# Shaping a minibinder for the copper chaperone PCu(A)C

The target is the Streptomyces copper chaperone PCu(A)C: EGRVLLPSAGGAETAAFFRIRNTGGSADSLIRVTSRGVTGGITLGRHRMNGGNAAYRATVGSVGIPAGGSVTMSPRGVDLAVSAPAGKWNSGDLVPFTLEFRHSGRVEVLAVAVRPGSVPLE

We start from this 77-residue minibinder: DDLKPKYILPLKDGSSIEFFQSTGKKRVRVWAEYKDDLLLMVSIKKSKSKSFDKTRKKMIKELIKLYPKLKKRIVEQ

Predicted starting complex, target first:
């Protein structure tokens, strides 16, 4: 189950987040993400603090998922940077993604397009 | 998880909206969170990036458009 954010006005890049569970007995790695619903590129990234002064997003080649473990992507952690033009999706649209794992192969999943927000803020 | 907010916007009820910036290879990302929920995110090419403060102020204006009651909730700076 995943979410992809609606791009902000004038933006060409947004983010997507999945929760990935590895129910197998061996560690695996997410090594590539693609989508036919995305016209630009998709990169895996991880956020890090650089000496406590500034946050940095490093593009990574893979993300490990331990045996029996999980990875939850988040704005402050591991994420997907997704190049998509503004206005392409409506809230609630299902956007297909292909997650490629080193050992498990390709898995087809859907992300729901969402507007970011918190109900308590209204 | 280890990221610290670069700016904290206090609200009158004691909560706050936290603003973050991260720098990637070619882009700068600025986003706002409230109680760990993502409110708004922008991604800007480094060549077009303005200061964090200018970007944050623009994002606050956008948040007020999205959530009109927010204007009354902000502790005056």
């Amino acid at each position: 189950e995943g979410r992809v954010l609606l791009p902000s006005a004038g933006g060409a890049e947004t983010a997507a987040f999945f929760r990935i569970r590895n129910t197998g007995g061996s560690a695996d790695s997410l090594i590539r993400v693609t989508s036919r619903g995305v016209t630009g590129g998709i990169t895996l990234g991880r956020h890090r603090m650089n000496g406590g002064n500034a946050a940095y997003r490093a593009t990574v080649g893979s993300v490990g998922i331990p045996a029996g473990g999980s990875v939850t992507m988040s704005p402050r952690g591991v994420d997907l940077a997704v190049s998509a033009p503004a206005g392409k999706w409506n809230s609630g649209d299902l956007v297909p993604f292909t997650l490629e794992f080193r050992h498990s192969g390709r898995v087809e999943v859907l992300a729901v397009a969402v507007r970011p927000g918190s109900v308590p803020l209204e | 998880d280890d990221l610290k907010p670069k700016y904290i916007l206090p609200l009158k009820d004691g909560s706050s909206i936290e603003f973050f910036q991260s720098t990637g290879k070619k882009r700068v990302r600025v986003w706002a969170e409230y109680k760990d929920d993502l409110l708004l995110m922008v991604s800007i090419k480094k060549s077009k990036s303005k200061s964090f403060d200018k970007t944050r102020k623009k994002m606050i204006k956008e948040l007020i458009k999205l959530y009109p009651k927010l204007k009354k909730r902000i502790v005056e700076q």

Every structure and binding effect here is computed; none has been measured.

## The first helix and the strands

If we introduce L66M in the binder's first helix, should we expect an improvement? No, expect no meaningful change. The leucine has no lasting contact with the target, and methionine only grazes target P116. The starting design remains the parent, the one we build on.

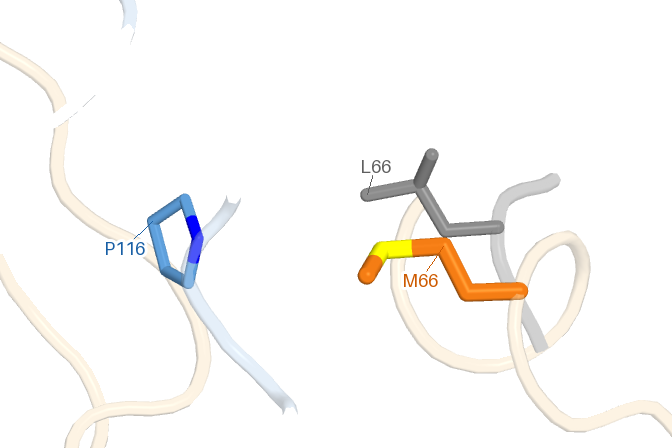
L66M beside target P116, with the old side chain gray, the new one orange and target residues blue. Throughout, dashed lines are the polar contacts of just the one model drawn; the text follows the consensus of the predictions, so the two can differ.

Where does S22V, in the binder's second strand, land relative to the parent? Below it, by prediction. Serine hydrogen-bonds to target H47 and rests against A55 and Y56. Valine is bulkier and has no hydroxyl, a plausible cause, though the variant cannot be placed reliably on the target.

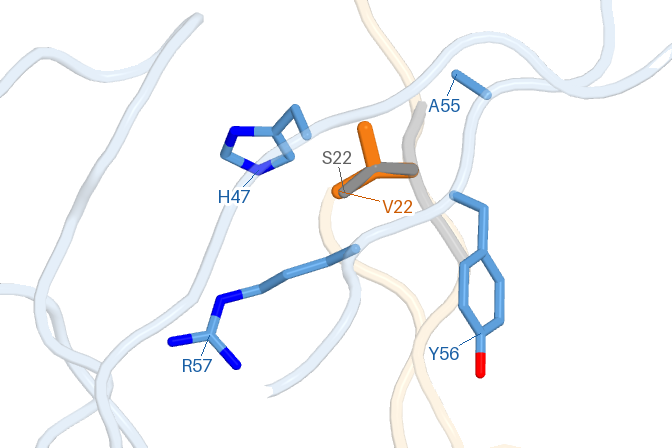
S22V with target H47, A55, Y56 and R57.

Tighter or looser binding after F20A and D37E? Looser, as modelled. In the second strand, alanine gives up phenylalanine's packing against target R76. In the fourth, the longer glutamate gains a salt bridge to target R3 and contact with V119. The lost ring may outweigh these gains, but we cannot separate the mutations.

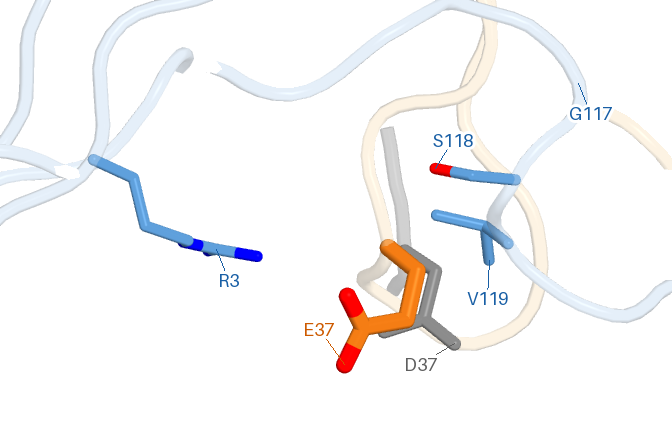
D37E with target R3, G117, S118 and V119.

## The second helix and the sheet's edge

Should we expect R73K, in the second helix, to improve the binder? No, expect much the same. Arginine hydrogen-bonds to the backbone of target L121, while lysine bonds to that of E122 and lies against it. One long, positive donor apparently stands in for another.

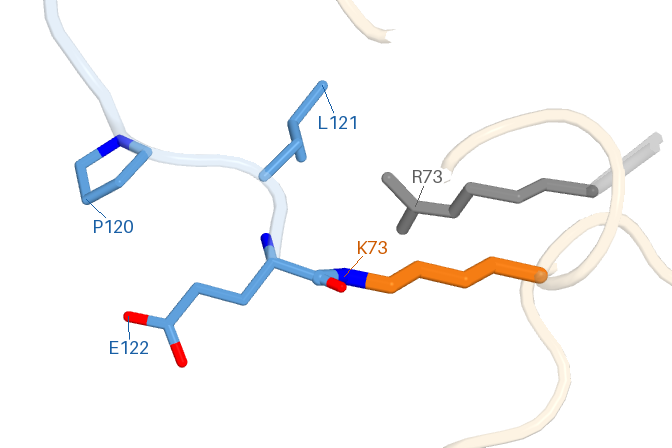
R73K with target P120, L121 and E122.

Where does a variant with S22H and D36E land? Far below the parent in the prediction, with no dependable bound structure. Histidine may be too large for serine's place beside target H47, and glutamate may disturb the salt bridge from the binder's loop to target R76. Either could be responsible.

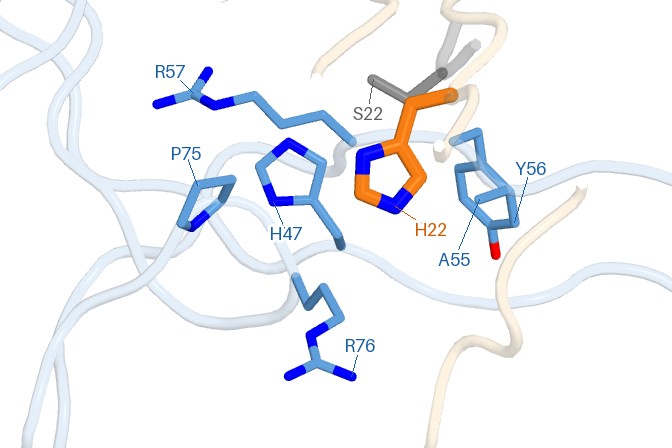
S22H with target H47, A55, Y56, R57, P75 and R76.

Tighter or looser after K4I, in the binder's opening loop? Tighter, the prediction says. Lysine only brushes target M49, whereas isoleucine settles against it. A branched hydrocarbon probably makes a better partner for methionine's nonpolar side chain. This variant becomes the parent.

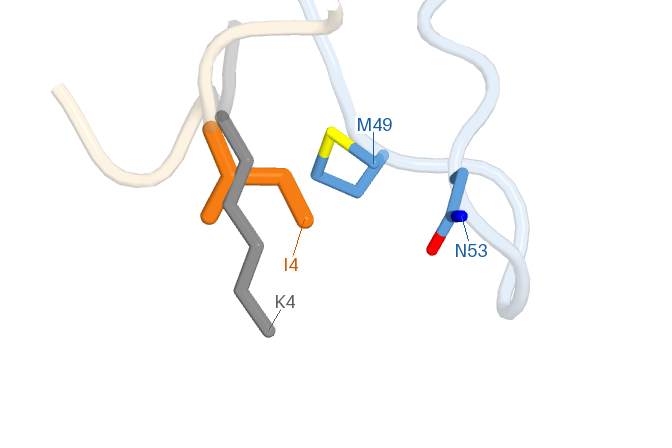
K4I with target M49 and N53.

## The packing surface and its loops

If we introduce F20I and L38G, should the binder improve? No, expect a steep decline. In the parent, F20 lies against target R76, while L38, in the fourth strand, covers target L5, P75 and P116. Glycine removes that side chain and may loosen the strand, but the variant's pose is uncertain, and the missing ring could matter too.

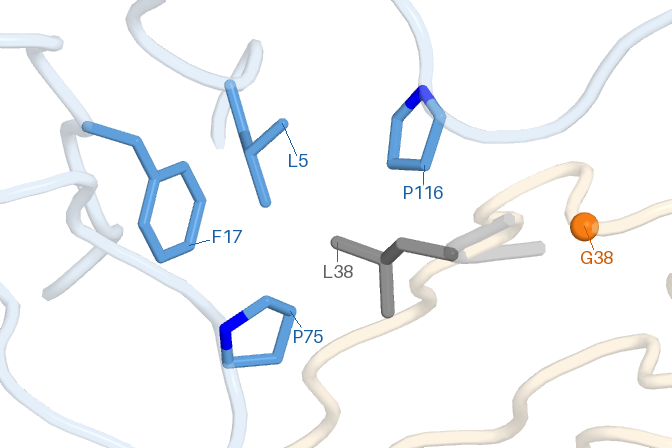
L38G laid onto the parent's pose, with target L5, F17, P75 and P116.

Where do the loop mutations I4D and Y67E leave us? Below the parent, as computed. Aspartate nearly lets go of target M49. Tyrosine spreads across the target's tail and hydrogen-bonds to the S118 backbone; glutamate keeps only the L121 packing and brings negative charge near target E122. Both sites seem ill suited to acids.

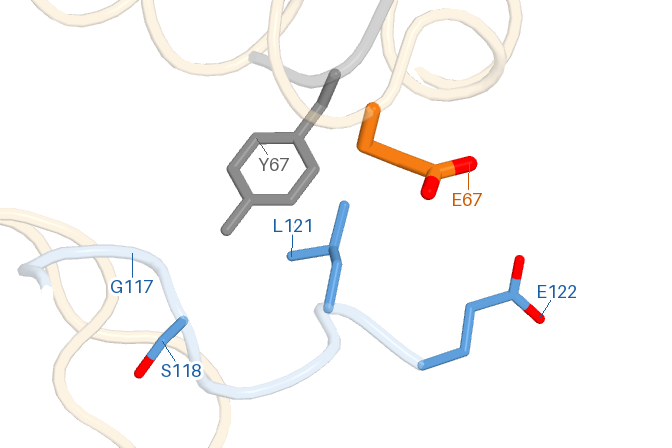
Y67E with target G117, S118, L121 and E122.

Tighter or looser after L3N and E33T? Much looser, by prediction. Binder L3 touches target H47, R48, M49, A55 and R76, and polar asparagine retains only R76. In the third strand, threonine forfeits glutamate's salt bridge to that same arginine. Both losses plausibly contribute.

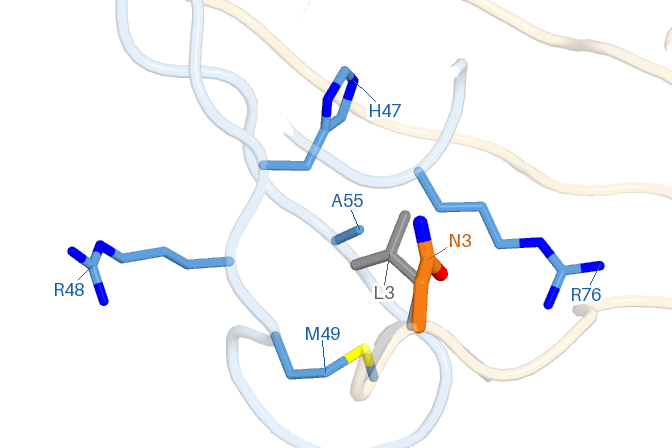
L3N with target H47, R48, M49, A55 and R76.

## Along the second strand

Should we expect T23P to improve on the parent? No, expect a large decline. Binder T23 pairs backbone to backbone with target A55 and R57. Proline has no amide hydrogen to donate, and the A55 bond disappears, along with binder S22's packing there. The broken pairing is the likely cause.

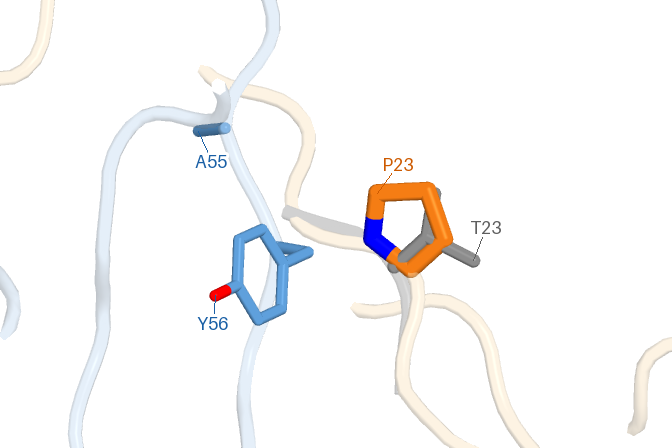
T23P with target A55 and Y56.

Where does the variant with D13N and F20Y land? Above the parent in the prediction, so both mutations carry forward. Tyrosine keeps a ring against target R76. In a binder loop, asparagine now just reaches target E122, perhaps because a repelling charge is gone. Binder D37 and L39 gain contact with target V119, while binder L38 loses a backbone bond to target G117. Neither mutation earns sole credit.

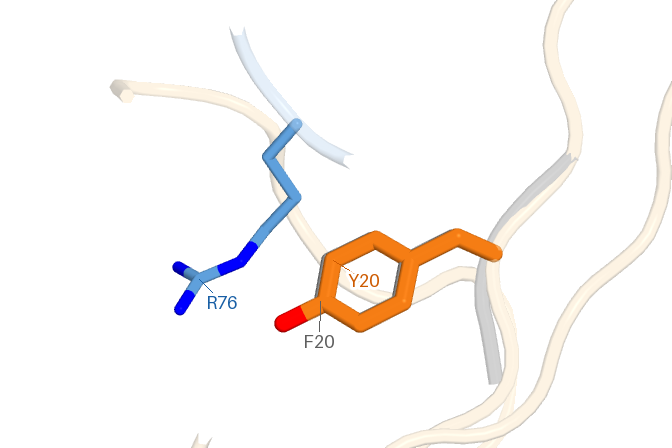
F20Y with target R76.

Tighter or looser after T23N and K65E? Far looser, as modelled. Asparagine preserves the backbone bonds to target A55 and R57, and position 65, in the first helix, has no stable target contact either way. Some packing along the target's tail shifts, but the contacts do not explain so large a drop.

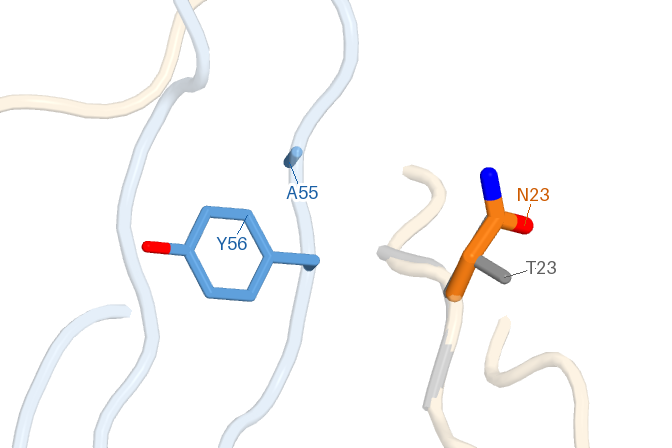
T23N with target A55 and Y56.

## Around the fourth strand

If we introduce R27S and L38I, should we expect a gain? No, expect little difference. In the third strand, serine gives up arginine's salt bridge to target E13. Isoleucine holds on to target L5 and P75 but leaves F17. Either both changes are mild, or they offset each other.

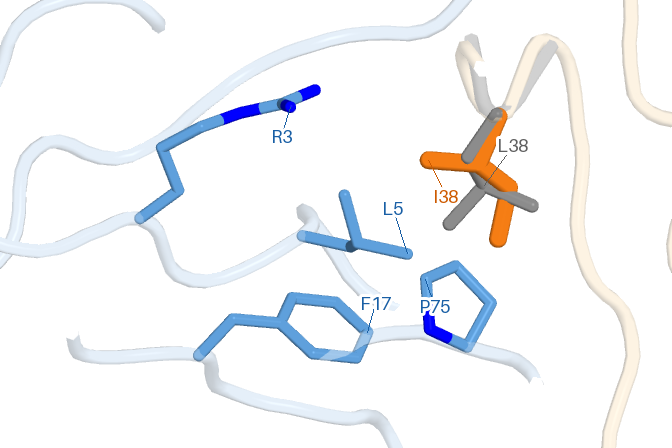
L38I with target R3, L5, F17 and P75.

Where does L3N land when paired with L38F? Far below the parent, by prediction. Asparagine again abandons target H47, R48, M49 and A55, while phenylalanine keeps target L5 and P75 but not F17. Two steep declines now share L3N, which casts suspicion on it without isolating it.

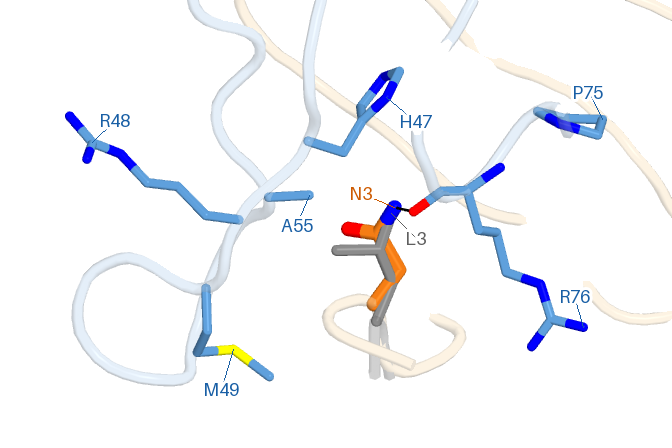
L3N with target H47, R48, M49, A55, P75 and R76.

## The target's tail and the paired strands

Tighter or looser after Y67I? Looser, the prediction says. Isoleucine still touches target G117 and L121, but loses tyrosine's packing against V119 and its hydrogen bond to that residue's backbone. Hydrophobicity alone seems insufficient where a ring and hydroxyl can engage the target's tail.

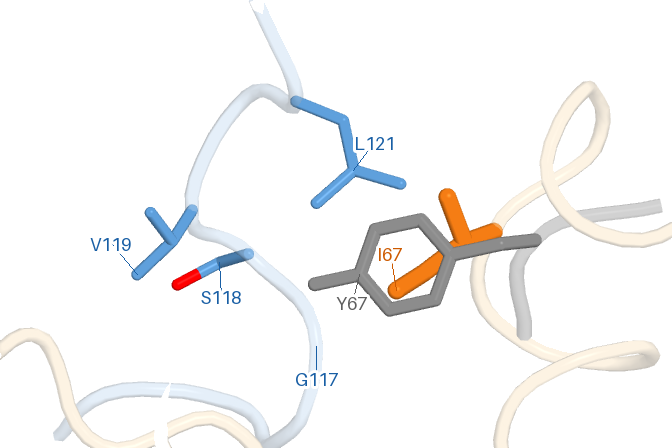
Y67I with target G117, S118, V119 and L121.

Should G24L with R73L improve the binder? No, expect no real change. In the loop after the second strand, leucine lies against target R57, which glycine hardly reaches. At position 73, leucine cannot supply arginine's hydrogen bond to the target L121 backbone. A gain and a loss may cancel.

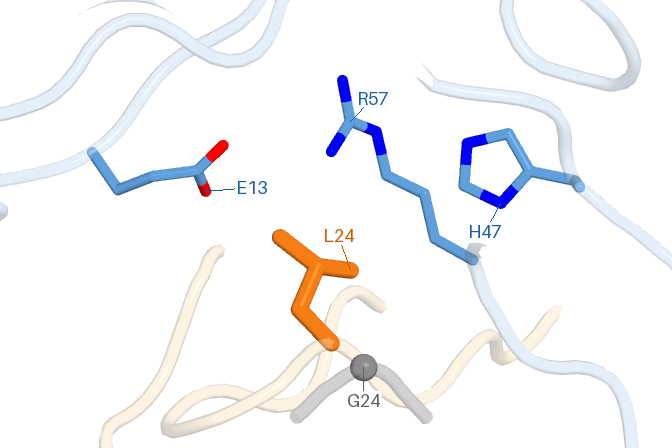
G24L with target E13, H47 and R57.

Where do S15T and T23N, both in the second strand, put us? Below the parent, as computed. Position 15 makes no lasting target contact, and asparagine again keeps the pairing with target A55 and R57. Perhaps threonine's stronger preference for strands matters at position 23, since the local contacts offer no explanation.

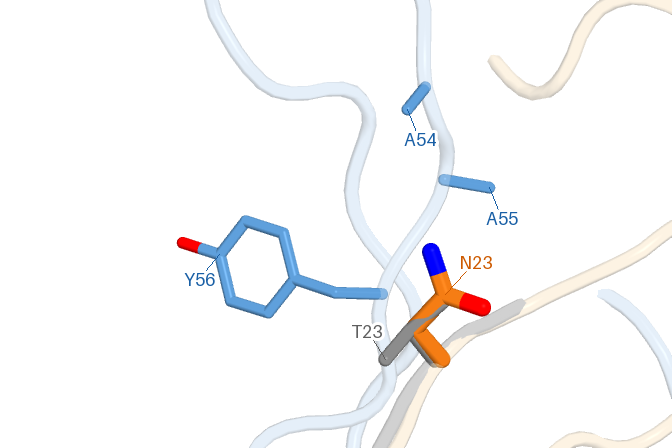
T23N with target A54, A55 and Y56.

Tighter or looser after G24L and L38I together? Tighter, by prediction, and both are kept. Leucine again meets target R57, and isoleucine covers target L5 and P75 while leaving F17. Binder T23 gains contact with target Y56, and binder R29 bonds to the target T14 backbone. The earlier partners, R27S and R73L, may have masked a benefit, though no trial tests either retained mutation alone.

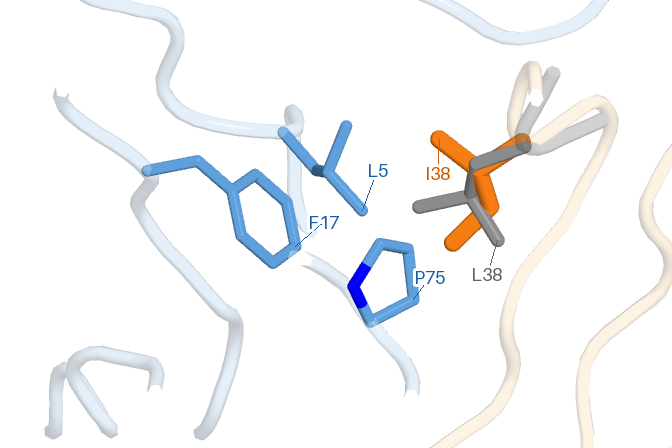
L38I with target L5, F17 and P75.

## The whole interface

The best design carries K4I, D13N, F20Y, G24L and L38I. It is predicted to be far better than the start, with a confidently modelled interface: DDLIPKYILPLKNGSSIEFYQSTLKKRVRVWAEYKDDILLMVSIKKSKSKSFDKTRKKMIKELIKLYPKLKKRIVEQ

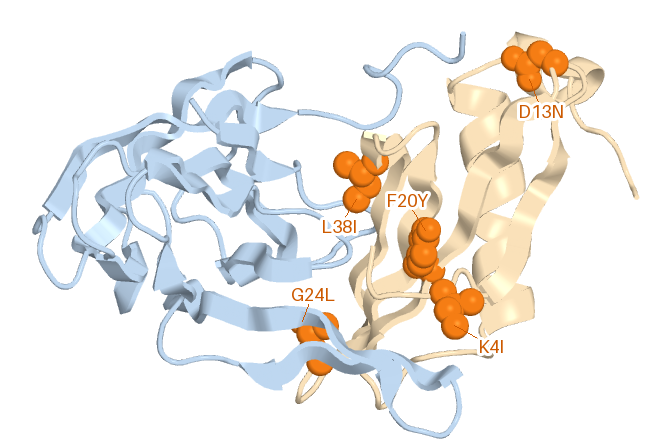
The final complex, with the target pale blue, the binder pale orange and side chains that differ from the start as orange spheres.

What, then, does this target want? Along its strand from A55 to R57, the predictions favor backbone pairing through binder T23, with a small serine at 22 bonding to target H47. They favor nonpolar side chains at binder positions 3 and 4 around target M49, at 24 against target R57, and at 38 over target L5 and P75.

Around target R76, the favored design places aromatic rings, binder Y20 and W31, and acids, binder E33 and D36. Binder R29 forms salt bridges to target E13 and D79, though neither it nor W31 is tested by mutation. For the target's tail, the predictions prefer tyrosine at binder position 67 and accept arginine or lysine at 73.

They disfavor valine at binder position 22, proline at 23 and isoleucine at 67. With less certainty, because the evidence comes from paired mutations, they also argue against asparagine at 3 or 23, acids at 4 or 67, histidine at 22, glycine at 38 and losing the ring at 20.